User: The target is the sensor of an ECF-type sigma factor from Sunxiuqinia.

Target sequence: MKRLILFFLTIATASGFLMAQPNKKHSEDWIQKIKAEKVAFLTQKLELTPGEAQKFWPVYNEFEEKRFEIHMKRREMEWETMDKLEGLNQEQLKKITVDFIGLFQKEADLMKDYNEKFFEVLPAKKVVMLYDMENDFRSHMLREYKDKQKDDKR

Starting minibinder: SVDVEKLSDDEVLEGAQSYAAISSNAGVSDDDFDTLKDVARELGKYVVVLLKRTKSKVSPRQKEKLRKAEPSDDRDELYNLIDDLQHALVLA

Structure prediction before any mutation:
């Protein structure tokens, strides 16, 4: 229950940003690291068969890419607005608030649409497990860091 | 603790990327929260130095905000700081 809520509250890290690799600045390499780690983690934890993996990963990667685009647009809008705040009139500010709220609606609609697509490519039990595993992936990353810190302090 | 200002450009970038990957993202348990705060603090050190050394679209106002930021005990504030640092890294 809380894990499903956490999944829907999770900001999209850039794990789905598939086609933007050539000539990207290395400042985005961490995004590809997360994607690779998530593929390995979820394939194992969901016990995806080869057939399931073949159908699932294109759908999941597409979802994550679209979710990341919405997130980046929201952050860009926030930062540009705050940088220009003193120069914006009331009509401009009202439009910005409407557009910002519209981005949250887009994310919710995206999640609804892809929930149905996940049921098309995975058994229902594995779709529920997918939502539960998002929290476990994050704990996995932090646990590895914590263990490395103990070893380095020797 | 590492003095990030003494690291090479490549080491600063690699550190920023590593901590950004580790800090992904909101929804950690209470048991992991202090670890996430530590990761956010380290990410901040690396991103701030990276922004000093590179040209980016991050405005001076945002750079100063990130330089002054401290990880919070408030979950939402901590998650926002991490998101801001990750966004700055993308723009760097």
């Amino acid at each position: 229950m809380k894990r499903l809520i956490l999944f829907f509250l999770t900001i999209a890290t850039a794990s789905g940003f598939l086609m933007a690799q050539p000539n990207k600045k290395h400042s985005e390499d961490w995004i590809q690291k997360i994607k690779a780690e998530k593929v390995a983690f979820l394939t194992q934890k969901l016990e995806l068969t080869p057939g399931e993996a073949q159908k699932f990963w294109p759908v999941y990667n597409e979802f994550e890419e679209k979710r990341f685009e919405i997130h980046m647009k929201r952050r860009e809008m926030e930062w540009e607005t705050m940088d220009k705040l003193e120069g914006l009139n009331q009509e401009q500010l009202k439009k910005i608030t409407v557009d910002f709220i519209g981005l949250f609606q887009k994310e919710a609609d995206l999640m609804k649409d892809y929930n149905e697509k996940f049921f098309e490519v995975l058994p229902a039990k594995k779709v529920v497990m997918l939502y539960d595993m998002e929290n476990d992936f994050r704990s996995h990353m932090l646990r590895e860091y914590k263990d490395k810190q103990k070893d380095d302090k020797r | 603790s590492v003095d990030v200002e003494k690291l090479s450009d490549d080491e600063v970038l690699e550190g920023a990327q590593s901590y950004a990957a580790i800090s992904s993202n909101a929804g950690v348990s209470d048991d992991d929260f202090d670890t996430l705060k530590d990761v956010a603090r380290e990410l901040g050190k690396y991103v701030v130095v990276l922004l000093k050394r590179t040209k980016s679209k991050v405005s001076p106002r945002q750079k100063e905000k990130l330089r002054k930021a401290e990880p919070s005990d408030d979950r939402d504030e901590l998650y926002n700081l991490i998101d801001d640092l990750q966004h700055a890294l993308v723009l760097a």

Expert: Every structure here, and every gain, loss or tie, is computed rather than measured.

User: What does Tyr19His + Ala92Thr do to the binder?

Expert: This mutant ranks about level with the starting design, which stays the parent. The pose shifts, but histidine lies against the target's Tyr145 as tyrosine did, suggesting that either ring serves. Binder residue 92 makes no lasting contact in either form.

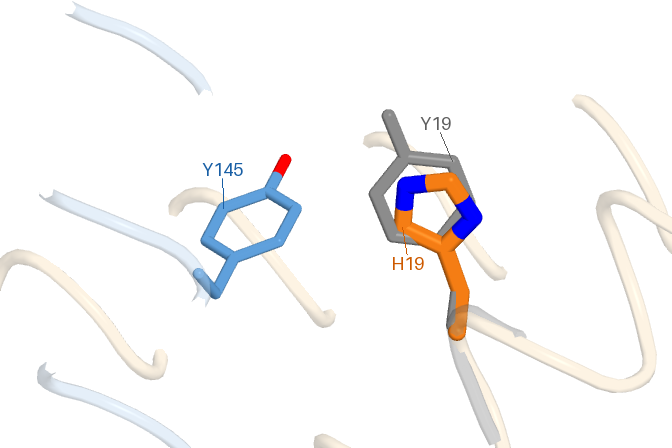
Tyr19His beside the target's Tyr145, with the old side chain gray, the new one orange and target residues blue. In every panel, a dashed line is a polar contact in that particular model; only those that persist from model to model count as bonds in the text.

User: And Gln86Arg?

Expert: It ranks better and becomes the parent. Neither side chain holds a steady contact from this spot in helix 4, so the benefit may be indirect. The binder repositions: its Ser24 hydrogen-bonds to the target's Arg138, its Asn25 leaves that arginine, and its His87 reaches the target's Glu76.

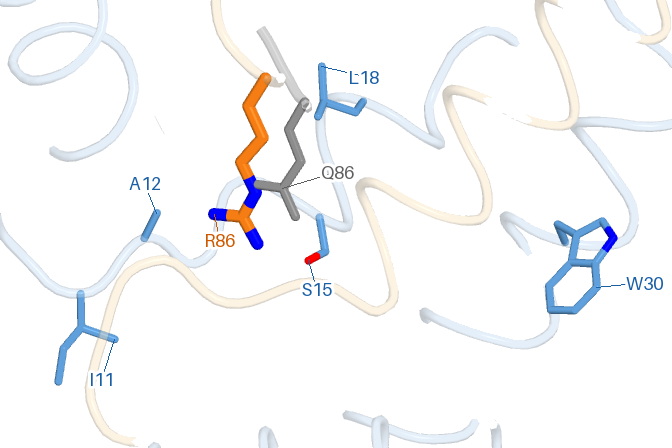
Gln86Arg with the target's Ile11, Ala12, Ser15, Leu18 and Trp30.

User: What about Leu50Ile + His87Phe?

Expert: The pair ranks better, and both edits carry forward. Phe87 keeps histidine's neighbors, the target's Met72, Arg75, Glu76 and Trp79, and a nonpolar ring plausibly suits the methionine and tryptophan. The pose also moves, letting the binder's Gln17 hydrogen-bond to the backbone of target Trp30. Binder residue 50 stays off the interface, though its share cannot be separated.

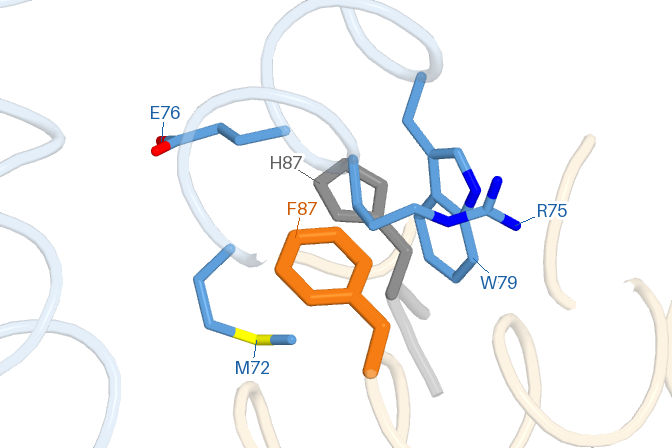
His87Phe among the target's Met72, Arg75, Glu76 and Trp79.

User: How does Tyr19His + Ser23Ala + Val48Ile + Arg61Met fare?

Expert: It ranks better, giving a new parent. In helix 3, Met61 gives up arginine's salt bridge to the target's Asp83 but rests against that residue and Met82, so a charge seems unnecessary there. His19 stays on target Tyr145, binder residues 23 and 48 make no steady contact, and the binder's Ile22 gains target Met141. No single edit can take the credit.

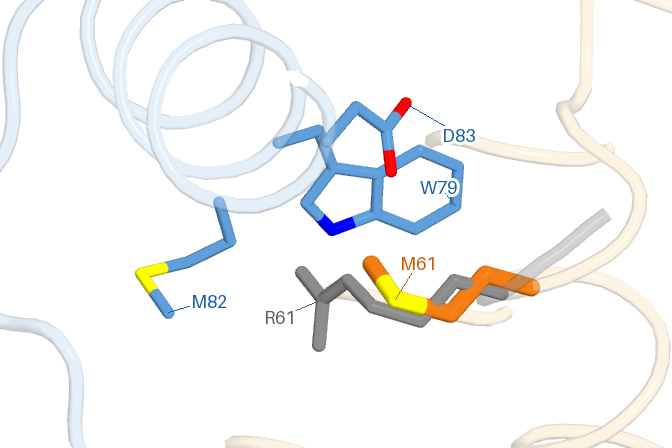
Arg61Met near the target's Trp79, Met82 and Asp83.

User: What happens with Leu13Ser + Ser18Glu + Ala20Leu + Arg86Lys?

Expert: This mutant ranks far worse, so the parent stands. In the parent, binder Ala20 and Arg86 both lie on the target's Trp30, whereas their replacements meet its Phe17. Ser13 gains a hydrogen bond to target Ser27 and Glu18 a salt bridge to target Lys148, but the binder's Gln17 loses its backbone bond. The new contacts apparently cannot make up for the rearrangement around the tryptophan.

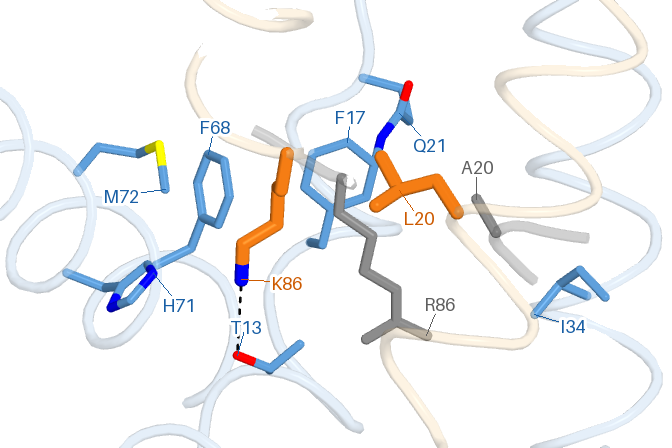
Arg86Lys and Ala20Leu with target residues including Phe17, Ile34, Phe68 and Met72.

User: And Leu13Ile + Asn25Ser + Asp32His + Asp76Gly?

Expert: These also rank far worse. In helix 2, Asp32 hydrogen-bonds to the target's Ser139 and forms a salt bridge with its Arg143; histidine touches both but makes neither bond. Ile13 picks up target His26, while Ser25 and Gly76 have no steady partner. Losing the acid is a plausible cause, although glycine could also loosen helix 4.

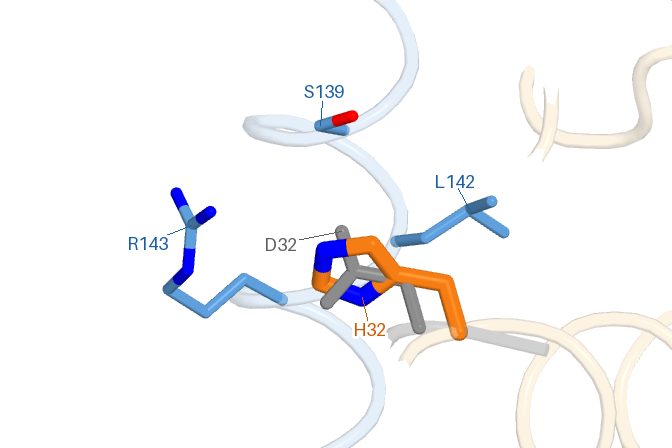
Asp32His beside the target's Ser139, Leu142 and Arg143.

User: What of Ser24Asp + Leu66Phe + Asn80Asp + Ala92Gly?

Expert: The mutant ranks far worse than the parent. Asp24 and Asp80 trade hydrogen bonds for salt bridges with the target's Arg138 and Arg75, respectively, Phe66 settles on its Trp79, and Gly92 stays clear. However, Asp80 sits near the target's Glu78, and the binder's Asp83 loses its hydrogen bond to target His71. Repulsion and lost hydrogen bonds may outweigh the new pairings.

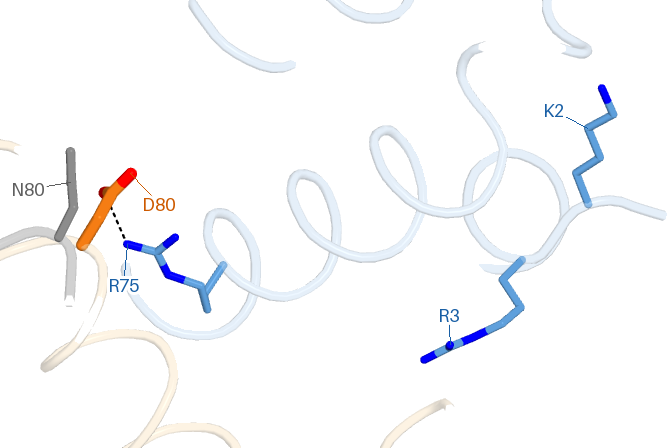
Asn80Asp with the target's Lys2, Arg3 and Arg75.

User: What does Asp84Asn + Ala88Gln do?

Expert: It ranks far worse, with no reliable placement on the target. The parent's Asp84 pairs with target Arg75 and hydrogen-bonds to Trp79, which binder Ala88 only grazes. Removing the charge or crowding the tryptophan could each be responsible.

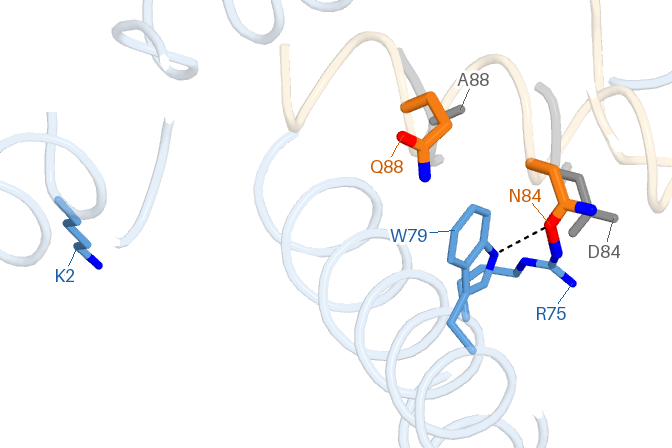
Asp84Asn and Ala88Gln with the target's Lys2, Arg75 and Trp79.

User: And Val90Ala alone?

Expert: That one edit ranks far worse. Valine, late in helix 4, touches both Trp30 and Met72 of the target, while alanine hardly reaches the methionine. The binder's Leu89 and Gln17 lose their packing and hydrogen bond with Trp30 too, suggesting that valine's nonpolar bulk supports the whole cluster.

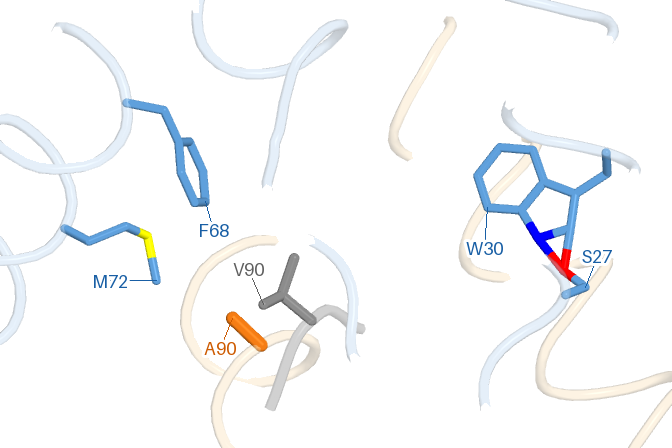
Val90Ala among the target's Ser27, Trp30, Phe68 and Met72.

User: How about Gly27Asp?

Expert: It ranks worse. Either residue in this binder loop only brushes the target's Asn135 and Arg138, and the acid forms no salt bridge. The contacts do not explain the drop; the loop may need glycine's backbone freedom.

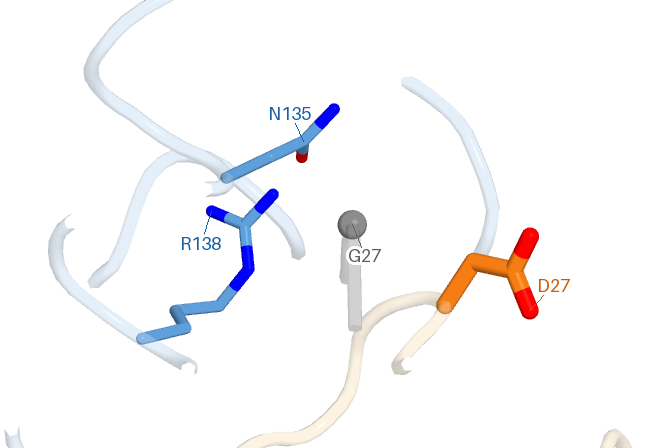
Gly27Asp near the target's Asn135 and Arg138.

User: What comes of Asp76Glu + Asp83Phe + Arg86Ala + Phe87Val?

Expert: A mutant that ranks far worse and has no dependable pose. In the parent, binder Asp83 bonds to the target's His71 and Arg75, Arg86 covers target Trp30, and Phe87 spans the patch from target Met72 to Trp79; binder Asp76 has no steady partner. Removing an acid and shrinking two side chains probably strips helix 4 of much of its grip.

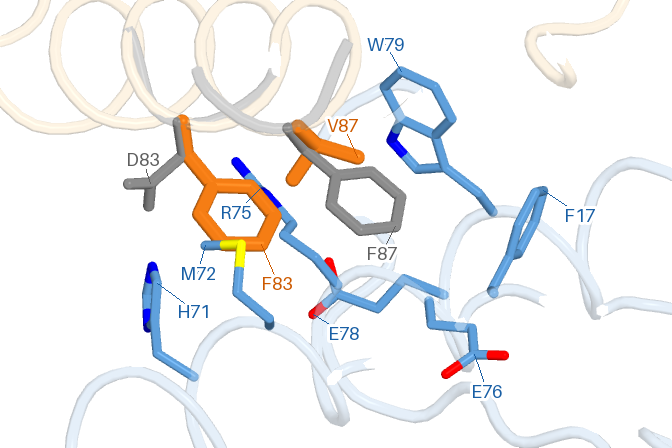
Asp83Phe and Phe87Val, overlaid on the parent's pose, with target residues including His71, Met72, Arg75 and Trp79.

User: And Asp32Glu + Leu89Ile?

Expert: Conservative as they look, they rank far worse, and the binder's position becomes uncertain. Glutamate keeps the charge but may be too long for the target's Ser139 and Arg143. Isoleucine branches closer to the backbone and may not fit target Trp30 as leucine does. Either could account for it.

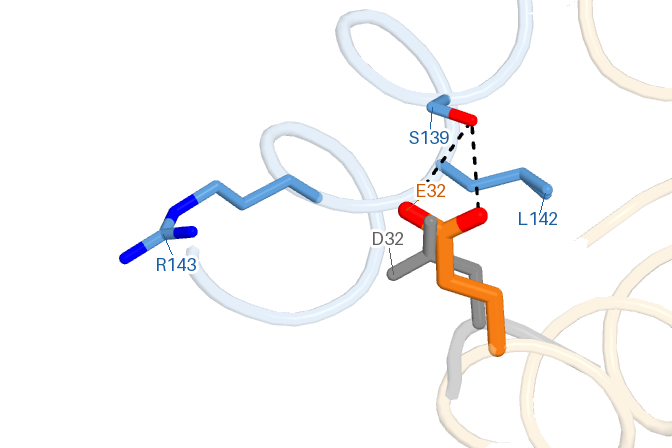
Asp32Glu with the target's Ser139, Leu142 and Arg143.

User: What about Ala21Tyr?

Expert: Far worse is how this one ranks. Alanine in helix 1 nestles against the target's Trp30 and Lys33, whereas tyrosine reaches its Ile34, Phe137 and Met141. The pose shifts, costing the binder's Ala20 and Gln17 their packing and backbone bond at Trp30. The ring seems too large for the original fit.

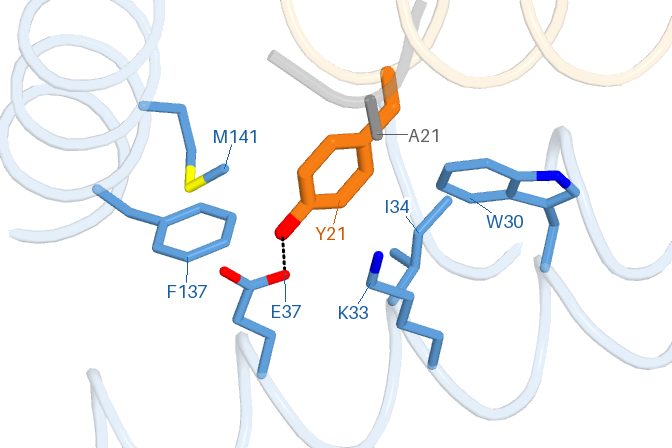
Ala21Tyr among the target's Trp30, Lys33, Ile34, Glu37, Phe137 and Met141.

User: How does Ile50Met + Leu91Lys do?

Expert: It ranks far worse. Lysine still lies on the target's Trp79 but brings a charge where leucine was nonpolar. The binder shifts, and its Glu14 loses a salt bridge to target Lys33. Met50, like isoleucine, stays off the interface, yet it could disturb the binder's own packing.

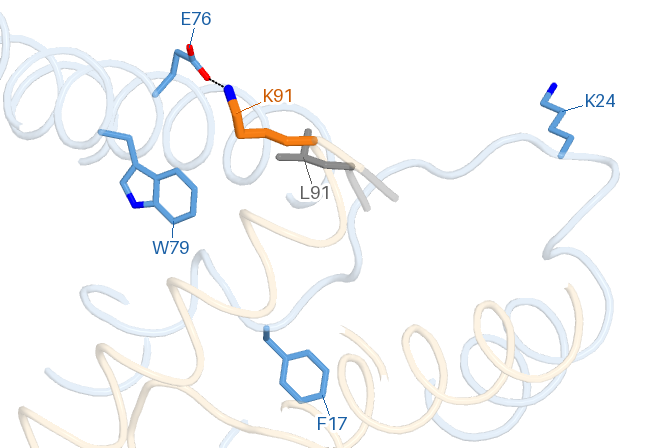
Leu91Lys with the target's Phe17, Lys24, Glu76 and Trp79.

User: And His19Leu + Ala20Met + Asp38Asn + Leu89Ile?

Expert: The combination ranks far worse and yields no trustworthy pose. It removes a ring from the target's Tyr145, neutralizes an acid that skims that tyrosine, and alters two residues lying on target Trp30. Both Leu89Ile and a larger residue 20 also appear in earlier mutants that rank far worse, though never alone.

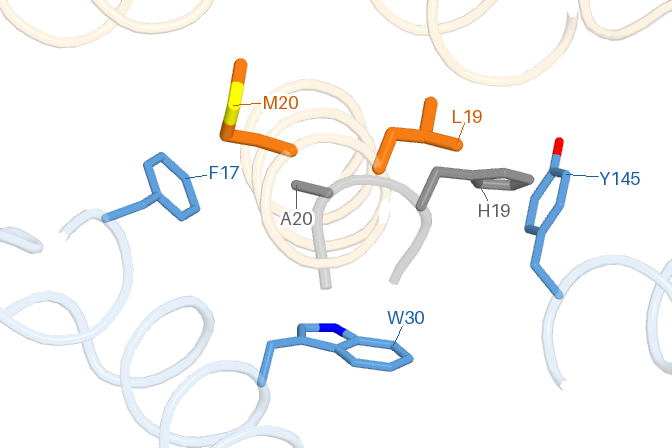
Ala20Met and His19Leu with the target's Phe17, Trp30 and Tyr145.

User: What does Glu14Arg + Asp76Phe do?

Expert: Against the parent, it ranks far worse. Reversing the charge at binder position 14 removes the salt bridge to the target's Lys33. Phe76 reaches the target's Leu6 and Thr10, where aspartate had no steady contact. The lost bridge is a likely cause, but every mutant replacing binder Asp76 ranks far worse, so that acid may matter too.

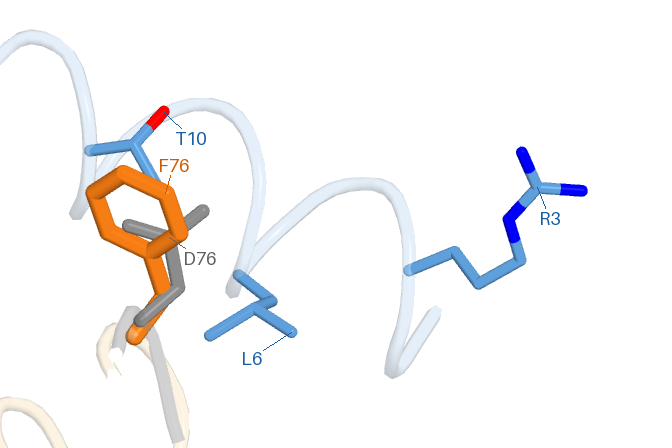
Asp76Phe near the target's Arg3, Leu6 and Thr10.

User: Which design is best overall, and what does this target want?

Expert: The best carries Tyr19His + Ser23Ala + Val48Ile + Leu50Ile + Arg61Met + Gln86Arg + His87Phe. It ranks far better than the start, with a confidently predicted interface.

Final sequence: SVDVEKLSDDEVLEGAQSHAAIASNAGVSDDDFDTLKDVARELGKYVIVILKRTKSKVSPMQKEKLRKAEPSDDRDELYNLIDDLRFALVLA

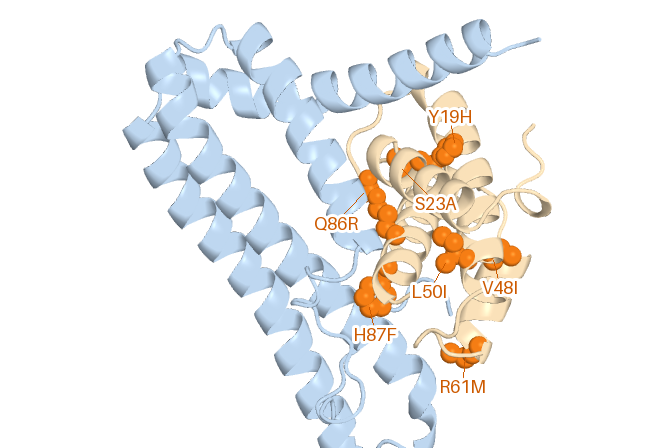
The final complex, with the target pale blue, the binder pale orange and the changed side chains as orange spheres.

The predictions favor close packing around the target's Trp30, Met72 and Trp79. Helix 4 of the binder supplies Arg86, nonpolar Leu89, Val90 and Leu91, and the ring of Phe87, while helix 1 fits with small Ala20 and Ala21. The target's Leu142 and Tyr145 take further packing from binder Ile22, Leu36, Val39 and a ring at position 19.

They also favor well-placed acids: binder Glu14 facing target Lys33, binder Asp32 facing target Arg143, and binder Asp83 and Asp84 facing target Arg75. Neutral hydrogen bonds join binder Gln17, Ser24 and Asn80 to target Trp30, Arg138 and Arg75, respectively.

Single edits argue most clearly against enlarging binder Ala21, shrinking Val90 or putting an acid in place of Gly27. Combined edits suggest, less firmly, avoiding changes to the binder's paired acids, a charge at its position 91, and new salt bridges that come at the cost of the existing fit.